Nanobody variants against a flavodoxin-like protein

The starting design was a 115-residue nanobody modelled against a largely helical surface of a flavodoxin-like domain-containing protein from Eubacteriales. All structures and effects on binding were computational predictions, and none was measured. Residues are numbered sequentially along each chain.

Target sequence: MKLLILYYSKTGFTRRYAQWLGEDLSCDCVPFESRSGVDLFQYDAVAFGSSLRAGKIRKLSWFRKQLPKLKGKRLAVFFTGAMGPDPQAVQKAISQNLTPQEREQVKAFYLWGGLNYDAMEGMDKWMMGVFRKMLQSKKDPTEEDKQAAKMVASSFDKTDRASLEPLENYLRG

Starting nanobody sequence: QLQLVESGGGLVQAGGSMRLSCAASRNFDGYIVGWHRQAPGKQRELVAKIFPDRTDYADSVKGRFTISRDNTKNTVYLQMNSLKVEDTAVYYCAANSPLLIIEYWGQGTQVTVSS

This is the structural model for those sequences.
């Protein structure tokens, strides 16, 4: 079976999961920026990895455009975020990013990532900085505000190689 | 859980103005908030988006629509001027943040522009 891991990663969490998958499955692991050098049709299985940005899986629109050419292949999406994996929120996020028809063709998996301020660039760093300052300076914070402020106060890493087991089982067939 | 309720829609003549409101059930100061619209038989499209320190607009409404935020009222507005018949749609408010796994949506408000 010829398997491709194609991933988009800005702060490294998705790349770490993609690299672990590549090692565990002994398969091609290619960054999204190098996608012109691969032909997805040559593979029996394709996993597309990315991260959430404000509820949207980044670069997913590109992958969705490839789906008509990939009929009959084993297809997965995995996506990372800073929040812990609440099952109801994860299922809702999947339904907000993939249509019912696309979900029949592609299986989606959420993987807990983290925050890495040193690796953040441009708009993402700016947006998180503004958000963090807003939470820290809020006069009458709710308990949710306090929890969010604590979470975003510093970088953290919640990646866990064991969490890949369902995705690996799916990809192996 | 964040709830969003749109209001201010209705019937307006072409060339007229209307202001939509998106009221949040709790504080959402750091959230990214967008107005979207869906005309009958068409896909939902982004109209305007407000970040904490900037705004973005779809080309079709640029110069006619203004998105704004009043954090003291937990409300985001869409001021719509020089309305055209093609602006007729259900308008939805959506909110998210850098941390959220999901995007929150309101139930929508109808805007009908008559010629």
């Amino acid at each position: 079976m010829k398997l491709l891991i194609l991933y988009y990663s800005k702060t490294g969490f998705t790349r770490r999961y993609a690299q672990w998958l590549g090692e565990d499955l002994s398969c091609d692991c290619v960054p999204f920026e190098s996608r012109s050098g691969v032909d997805l049709f040559q593979y029996d299985a394709v996993a597309f990895g990315s991260s959430l940005r404000a509820g949207k899986i980044r670069k997913l629109s590109w992958f969705r455009k490839q789906l008509p050419k990939l009929k009959g292949k084993r297809l997965a999406v995995f996506f990372t975020g800073a929040m812990g994996p609440d099952p109801q929120a994860v299922q809702k996020a999947i339904s907000q990013n993939l249509t019912p028809q696309e979900r029949e063709q592609v299986k989606a998996f959420y993987l807990w990532g983290g925050l890495n301020y040193d690796a953040m660039e441009g708009m993402d760093k700016w947006m998180m900085g503004v958000f963090r300052k807003m939470l820290q300076s809020k006069k009458d914070p709710t308990e949710e505000d306090k929890q969010a402020a604590k979470m975003v106060a510093s970088s953290f890493d919640k990646t866990d190689r064991a969490s890949l087991e369902p995705l690996e089982n799916y990809l192996r067939g | 859980q964040l709830q969003l309720v749109e209001s201010g829609g209705g019937l307006v003549q072409a060339g007229g103005s209307m202001r939509l409101s998106c009221a949040a059930s709790r504080n959402f100061d750091g959230y990214i908030v967008g107005w979207h619209r869906q005309a009958p038989g068409k896909q939902r499209e982004l109209v305007a988006k407000i970040f904490p320190d900037r705004t973005d607009y779809a080309d079709s409404v640029k110069g006619r629509f203004t998105i704004s935020r009043d954090n003291t009222k937990n409300t985001v507005y869409l001021q719509m001027n020089s309305l055209k018949v093609e602006d007729t749609a259900v308008y939805y408010c959506a909110a998210n943040s850098p941390l959220l796994i999901i995007e929150y949506w309101g139930q929508g408000t109808q805007v009908t522009v008559s010629s």

The binder's CDR3 rested against hydrophobic target residues including L52, M83, Y110 and F131. CDR2 lay along the target helix bearing M123, W126, M127 and V130, while CDR1 reached target M134, K138 and E144. Each mutant was made from, and compared with, the best design so far, called the reference.

N96P/S97T altered neighbouring CDR3 residues: N96 had touched target A54 and hydrogen-bonded to its backbone, and S97 had contacted target F131. If tested, this mutant would be expected to fall behind the reference. It could not be placed reliably on the target. Proline may have distorted the loop, but the changes were not separated.

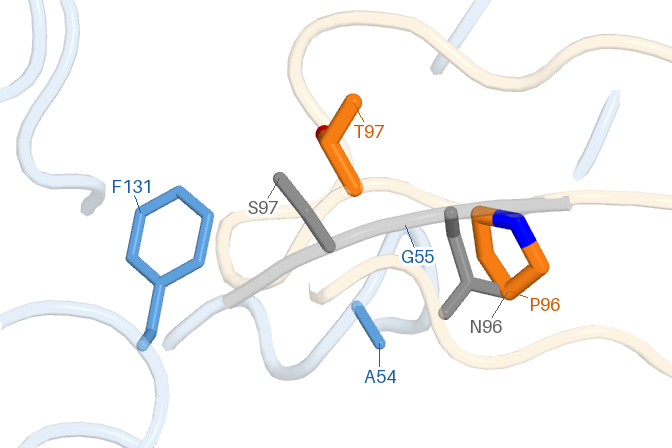
N96P/S97T overlaid on the earlier pose, with old side chains gray, new ones orange and target A54, G55 and F131 blue. Here and below, any dashes link polar atoms that lie close in one sampled model; the text follows the consensus of the predictions, so the two can differ.

L99Y/E103L replaced a leucine lying against target M83, F131, M151 and V152, and a glutamate with a salt bridge to target K56 and a backbone hydrogen bond to target Q96. The prediction was a worse binder. Its position was uncertain, and either crowding by tyrosine or loss of the charge pair could have contributed.

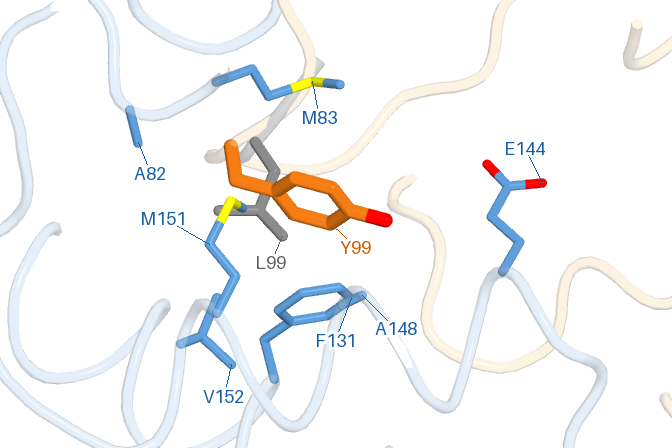
L99Y among target residues including M83, F131, M151 and V152.

L99D changed only the leucine facing target M83, F131, M151 and V152. In terms of predicted binding, it was a step backward. No dependable pose emerged, but the likely cause was the cost of taking a carboxylate out of water and into a hydrophobic pocket.

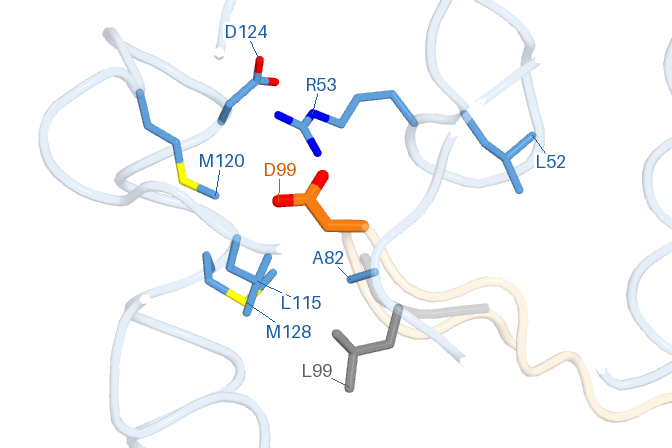
L99D with target residues including L52, R53, A82, L115 and M128.

R26F exchanged the CDR1 arginine that paired with target E144 for an aromatic residue. The binder's modelled hold on the target was weaker. Its contacts were unresolved, but phenylalanine cannot form a salt bridge, which suggested that the positive charge mattered.

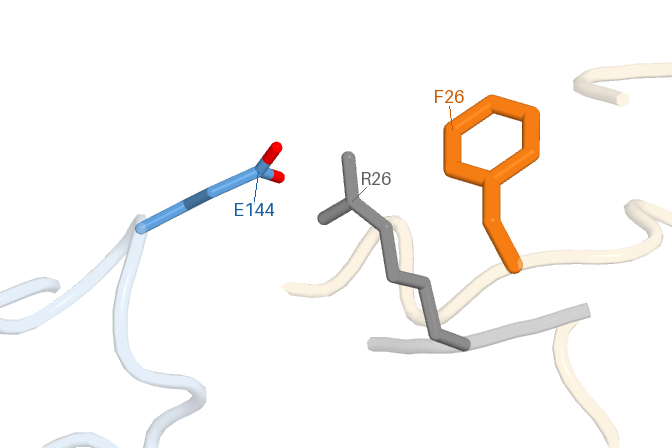
R26F shown with target E144.

P98Y/L100S/E103P altered CDR3, where P98 had contacted target M128 and F131, L100 had grazed target A54 and G55, and E103 had engaged target K56 and Q96. The mutant was predicted to bind less avidly. With no reliable placement and several simultaneous changes, the loss could not be assigned to any one of them.

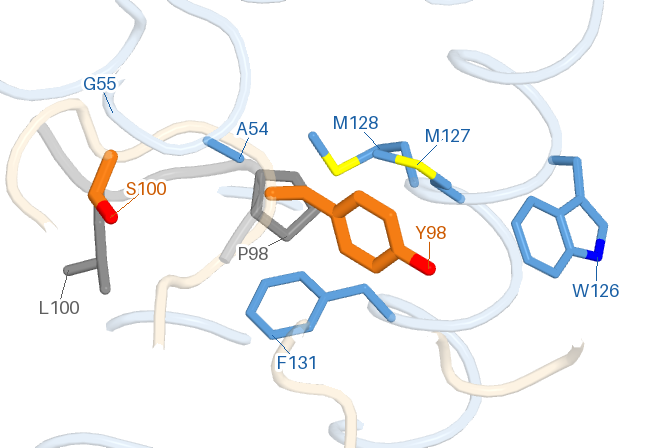
P98Y/L100S overlaid on the earlier pose, with target residues including A54, G55, M128 and F131.

I32Y/F51Y/E103L put tyrosines at two positions touching target M127 and removed the charge opposite target K56. In a test, it would be expected to trail the reference. The binding geometry was unclear. Every mutant lacking E103 had fared worse, consistent with a useful salt bridge, although each carried other changes.

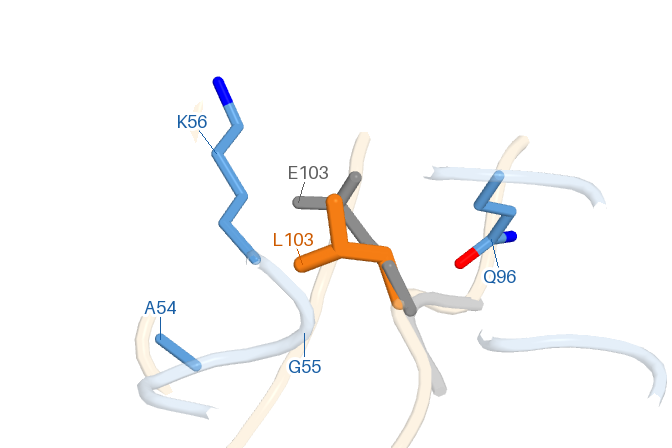
E103L with target A54, G55, K56 and Q96.

I32T/N96I/I101W changed the residues contacting target M127 and A54, respectively, along with an isoleucine nestled among target L52, M83, A89 and Y110. The computed result was a poorer binder. No trustworthy pose was obtained. Tryptophan may have been too large for the isoleucine's site, though its effect was not isolated.

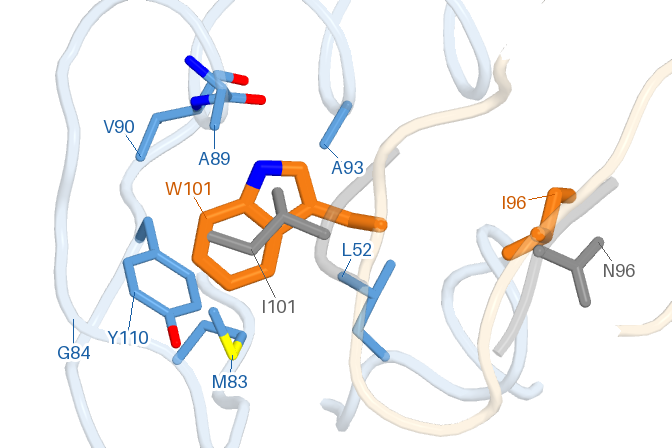
I101W/N96I with target residues including L52, M83, A89 and Y110.

D53V/N96E/I102T replaced D53, which lay against target W126, N96, which bonded to target A54, and I102, which rested on target A89, K92 and A93. For predicted binding, this was a setback. The complex was too uncertain for contacts to explain why, and the starting design remained the reference.

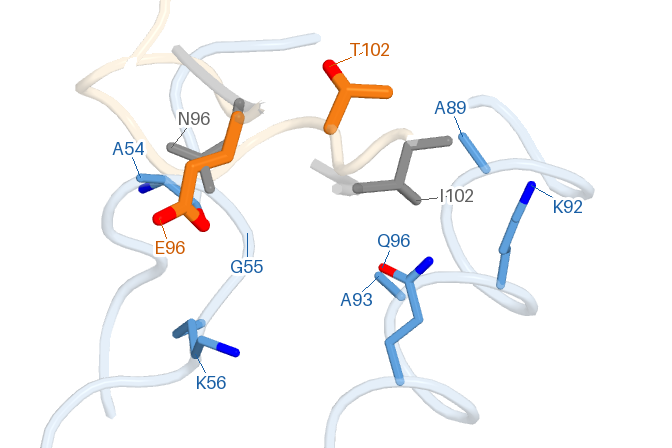
I102T/N96E overlaid on the earlier pose, with target residues including A54, K56, A89, K92 and A93.

L100S alone replaced the CDR3 leucine that skimmed target A54 and G55. The predicted hold was stronger, and this mutant became the reference. Serine only brushed target G55, and binder F51 lost contact with target M127, so the contacts offered little explanation. A small polar residue may have suited a position where leucine buried little surface. The earlier loss with P98Y/L100S/E103P therefore probably arose from one or both of the other changes.

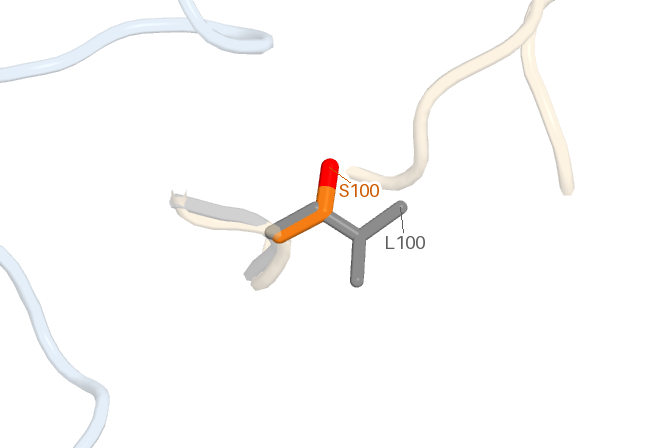
L100S, with no target residue close enough to be drawn.

G30I/S97T added a side chain to a CDR1 glycine that scarcely reached target F131 and M134, and a methyl group to the serine against F131. The mutant was predicted to bind more avidly, and both changes were kept. I30 contacted target F131, M134 and L135, while T97 stayed on F131. Binder D29 gained a salt bridge to target K138, Y31 a hydrogen bond to target E144, and P52 a contact with target M134. Binder I32 left target M127, and D53 lost a hydrogen bond to target W126. Fuller coverage of the hydrophobic helix plausibly helped, although neither change was tried alone.

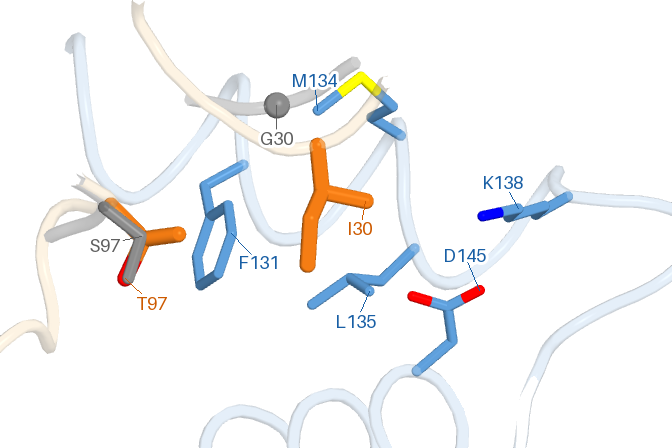
G30I/S97T with target F131, M134, L135, K138 and D145.

F51W/R54Y changed two CDR2 residues that both touched target W126 in the reference. If tested, the mutant would be expected to come out about level, and it was not retained. W51 spread across target W126, M127, V130, F131 and M134, and Y54 remained on W126. CDR3 gained interactions with target A54, K56 and M128, while binder P52 left target V130. Broader contact thus did not ensure better predicted binding.

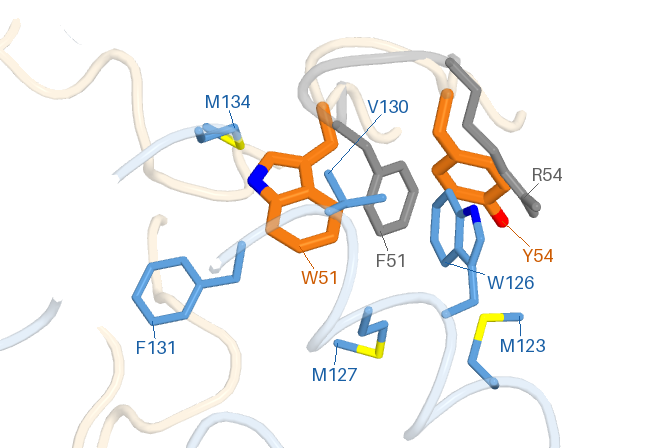
F51W/R54Y with target M123, W126, M127, V130, F131 and M134.

R26N/Y31K/I102T replaced the arginine and tyrosine bonded to target E144, and the isoleucine on target A89, K92 and A93. The prediction was a far worse binder. Neither N26 nor K31 held a consistent contact, and binder L99 left target V152. T102 kept the isoleucine's neighbours and added a hydrogen bond to target Q96, while others formed elsewhere to target D145 and A54. Losing the links to E144 was a plausible cause, in agreement with R26F, but a cost from I102T could not be excluded.

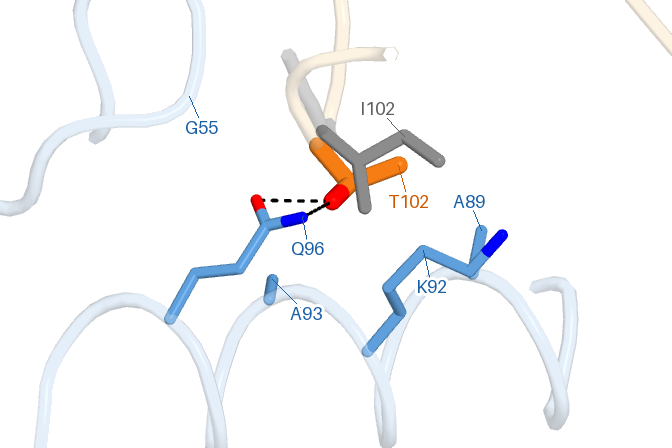
I102T with target G55, A89, K92, A93 and Q96.

T97D introduced a negative charge where threonine leaned on target F131. In terms of computed binding, it was a step down from the reference. Aspartate still touched F131, and binder E103 regained its salt bridge to target K56, but Y31 lost its hydrogen bond to target E144. The aromatic surface probably tolerated neutral serine or threonine better than a carboxylate.

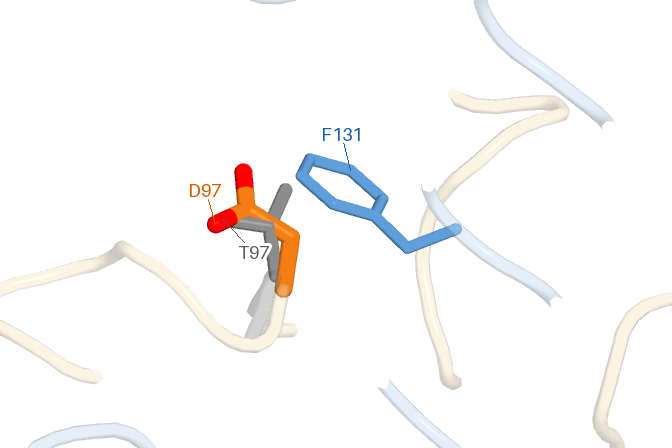
T97D beside target F131.

I30T/P52G altered the isoleucine on target F131, M134 and L135 and the CDR2 proline on target V130 and M134. The modelled hold strengthened, making this the new reference. T30 preserved the isoleucine's contacts, whereas G52 only grazed M134. Binder F51 now reached target V130 and F131, and D29 settled against target K138. Removing proline may have let CDR2 bring F51 closer to the helix, though I30T could also have contributed.

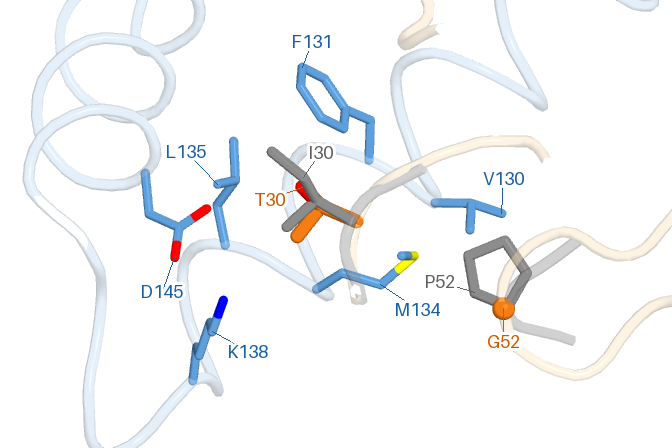
I30T/P52G with target residues including V130, F131, M134 and L135.

R54T shortened and neutralized the CDR2 side chain lying against target W126. The mutant was predicted to bind about as before, so arginine was retained. Threonine also touched W126, suggesting that this contact required neither length nor positive charge.

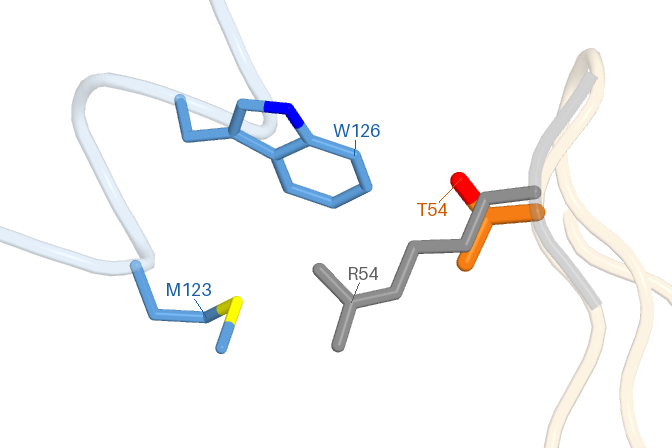
R54T with target M123 and W126.

R26K/N27I/N96A changed the arginine paired with target E144, an asparagine that hydrogen-bonded to target K138 and touched T142, and the asparagine bonded to the backbone of target A54. If tested, it would be expected to finish ahead of the reference, and all three changes were kept. K26 preserved the salt bridge, I27 hardly reached K138, and A96 still touched A54. Binder P98 gained a backbone hydrogen bond with A54, L99 shifted from target V152 to A82 and M128, and Y31 lost contact with target E144. Alanine may have let CDR3 settle in a way that proline, isoleucine and glutamate had not, but no change at position 96 was tried alone.

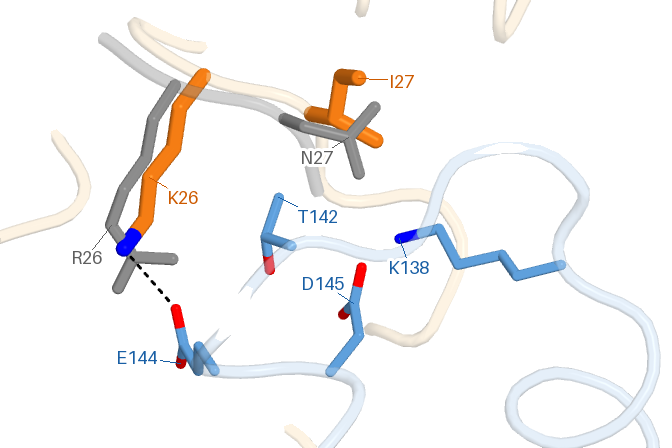
N27I/R26K with target K138, T142, E144 and D145.

This mutant was the best design overall, with a confidently modelled interface and far better predicted binding than the start, from which it differed by R26K/N27I/G30T/P52G/N96A/S97T/L100S.

Final nanobody sequence: QLQLVESGGGLVQAGGSMRLSCAASKIFDTYIVGWHRQAPGKQRELVAKIFGDRTDYADSVKGRFTISRDNTKNTVYLQMNSLKVEDTAVYYCAAATPLSIIEYWGQGTQVTVSS

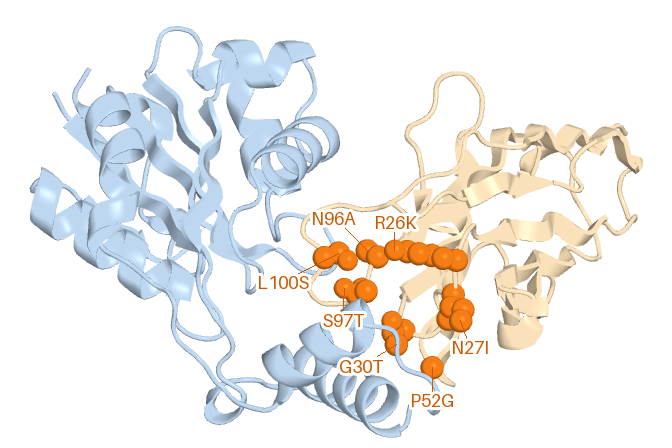
The whole final complex, with the target pale blue, the binder pale orange and side chains differing from the start as orange spheres.

Overall, the predictions favored a hydrophobic CDR3 core, with binder P98 and L99 around target F131, I101 among target L52, M83, A89 and Y110, and I102 on target A89, K92 and A93. Small neutral residues accompanied it: A96, T97 and S100, the last sharing a backbone hydrogen bond with target G55. Binder T30 and an aromatic residue at position 51, followed by glycine, covered the target helix from W126 to L135. Complementary charges bordered this core, with a basic residue at binder position 26 facing target E144, D29 facing target K138, and E103 facing target K56. Binder position 54 tolerated varied side chains.

The predictions most clearly disfavored aspartate at binder position 97 or 99 and loss of the positive charge at 26. Bulky aromatics at 98, 99 or 101 and replacement of E103 also appeared unfavorable, although that evidence came only from combined changes.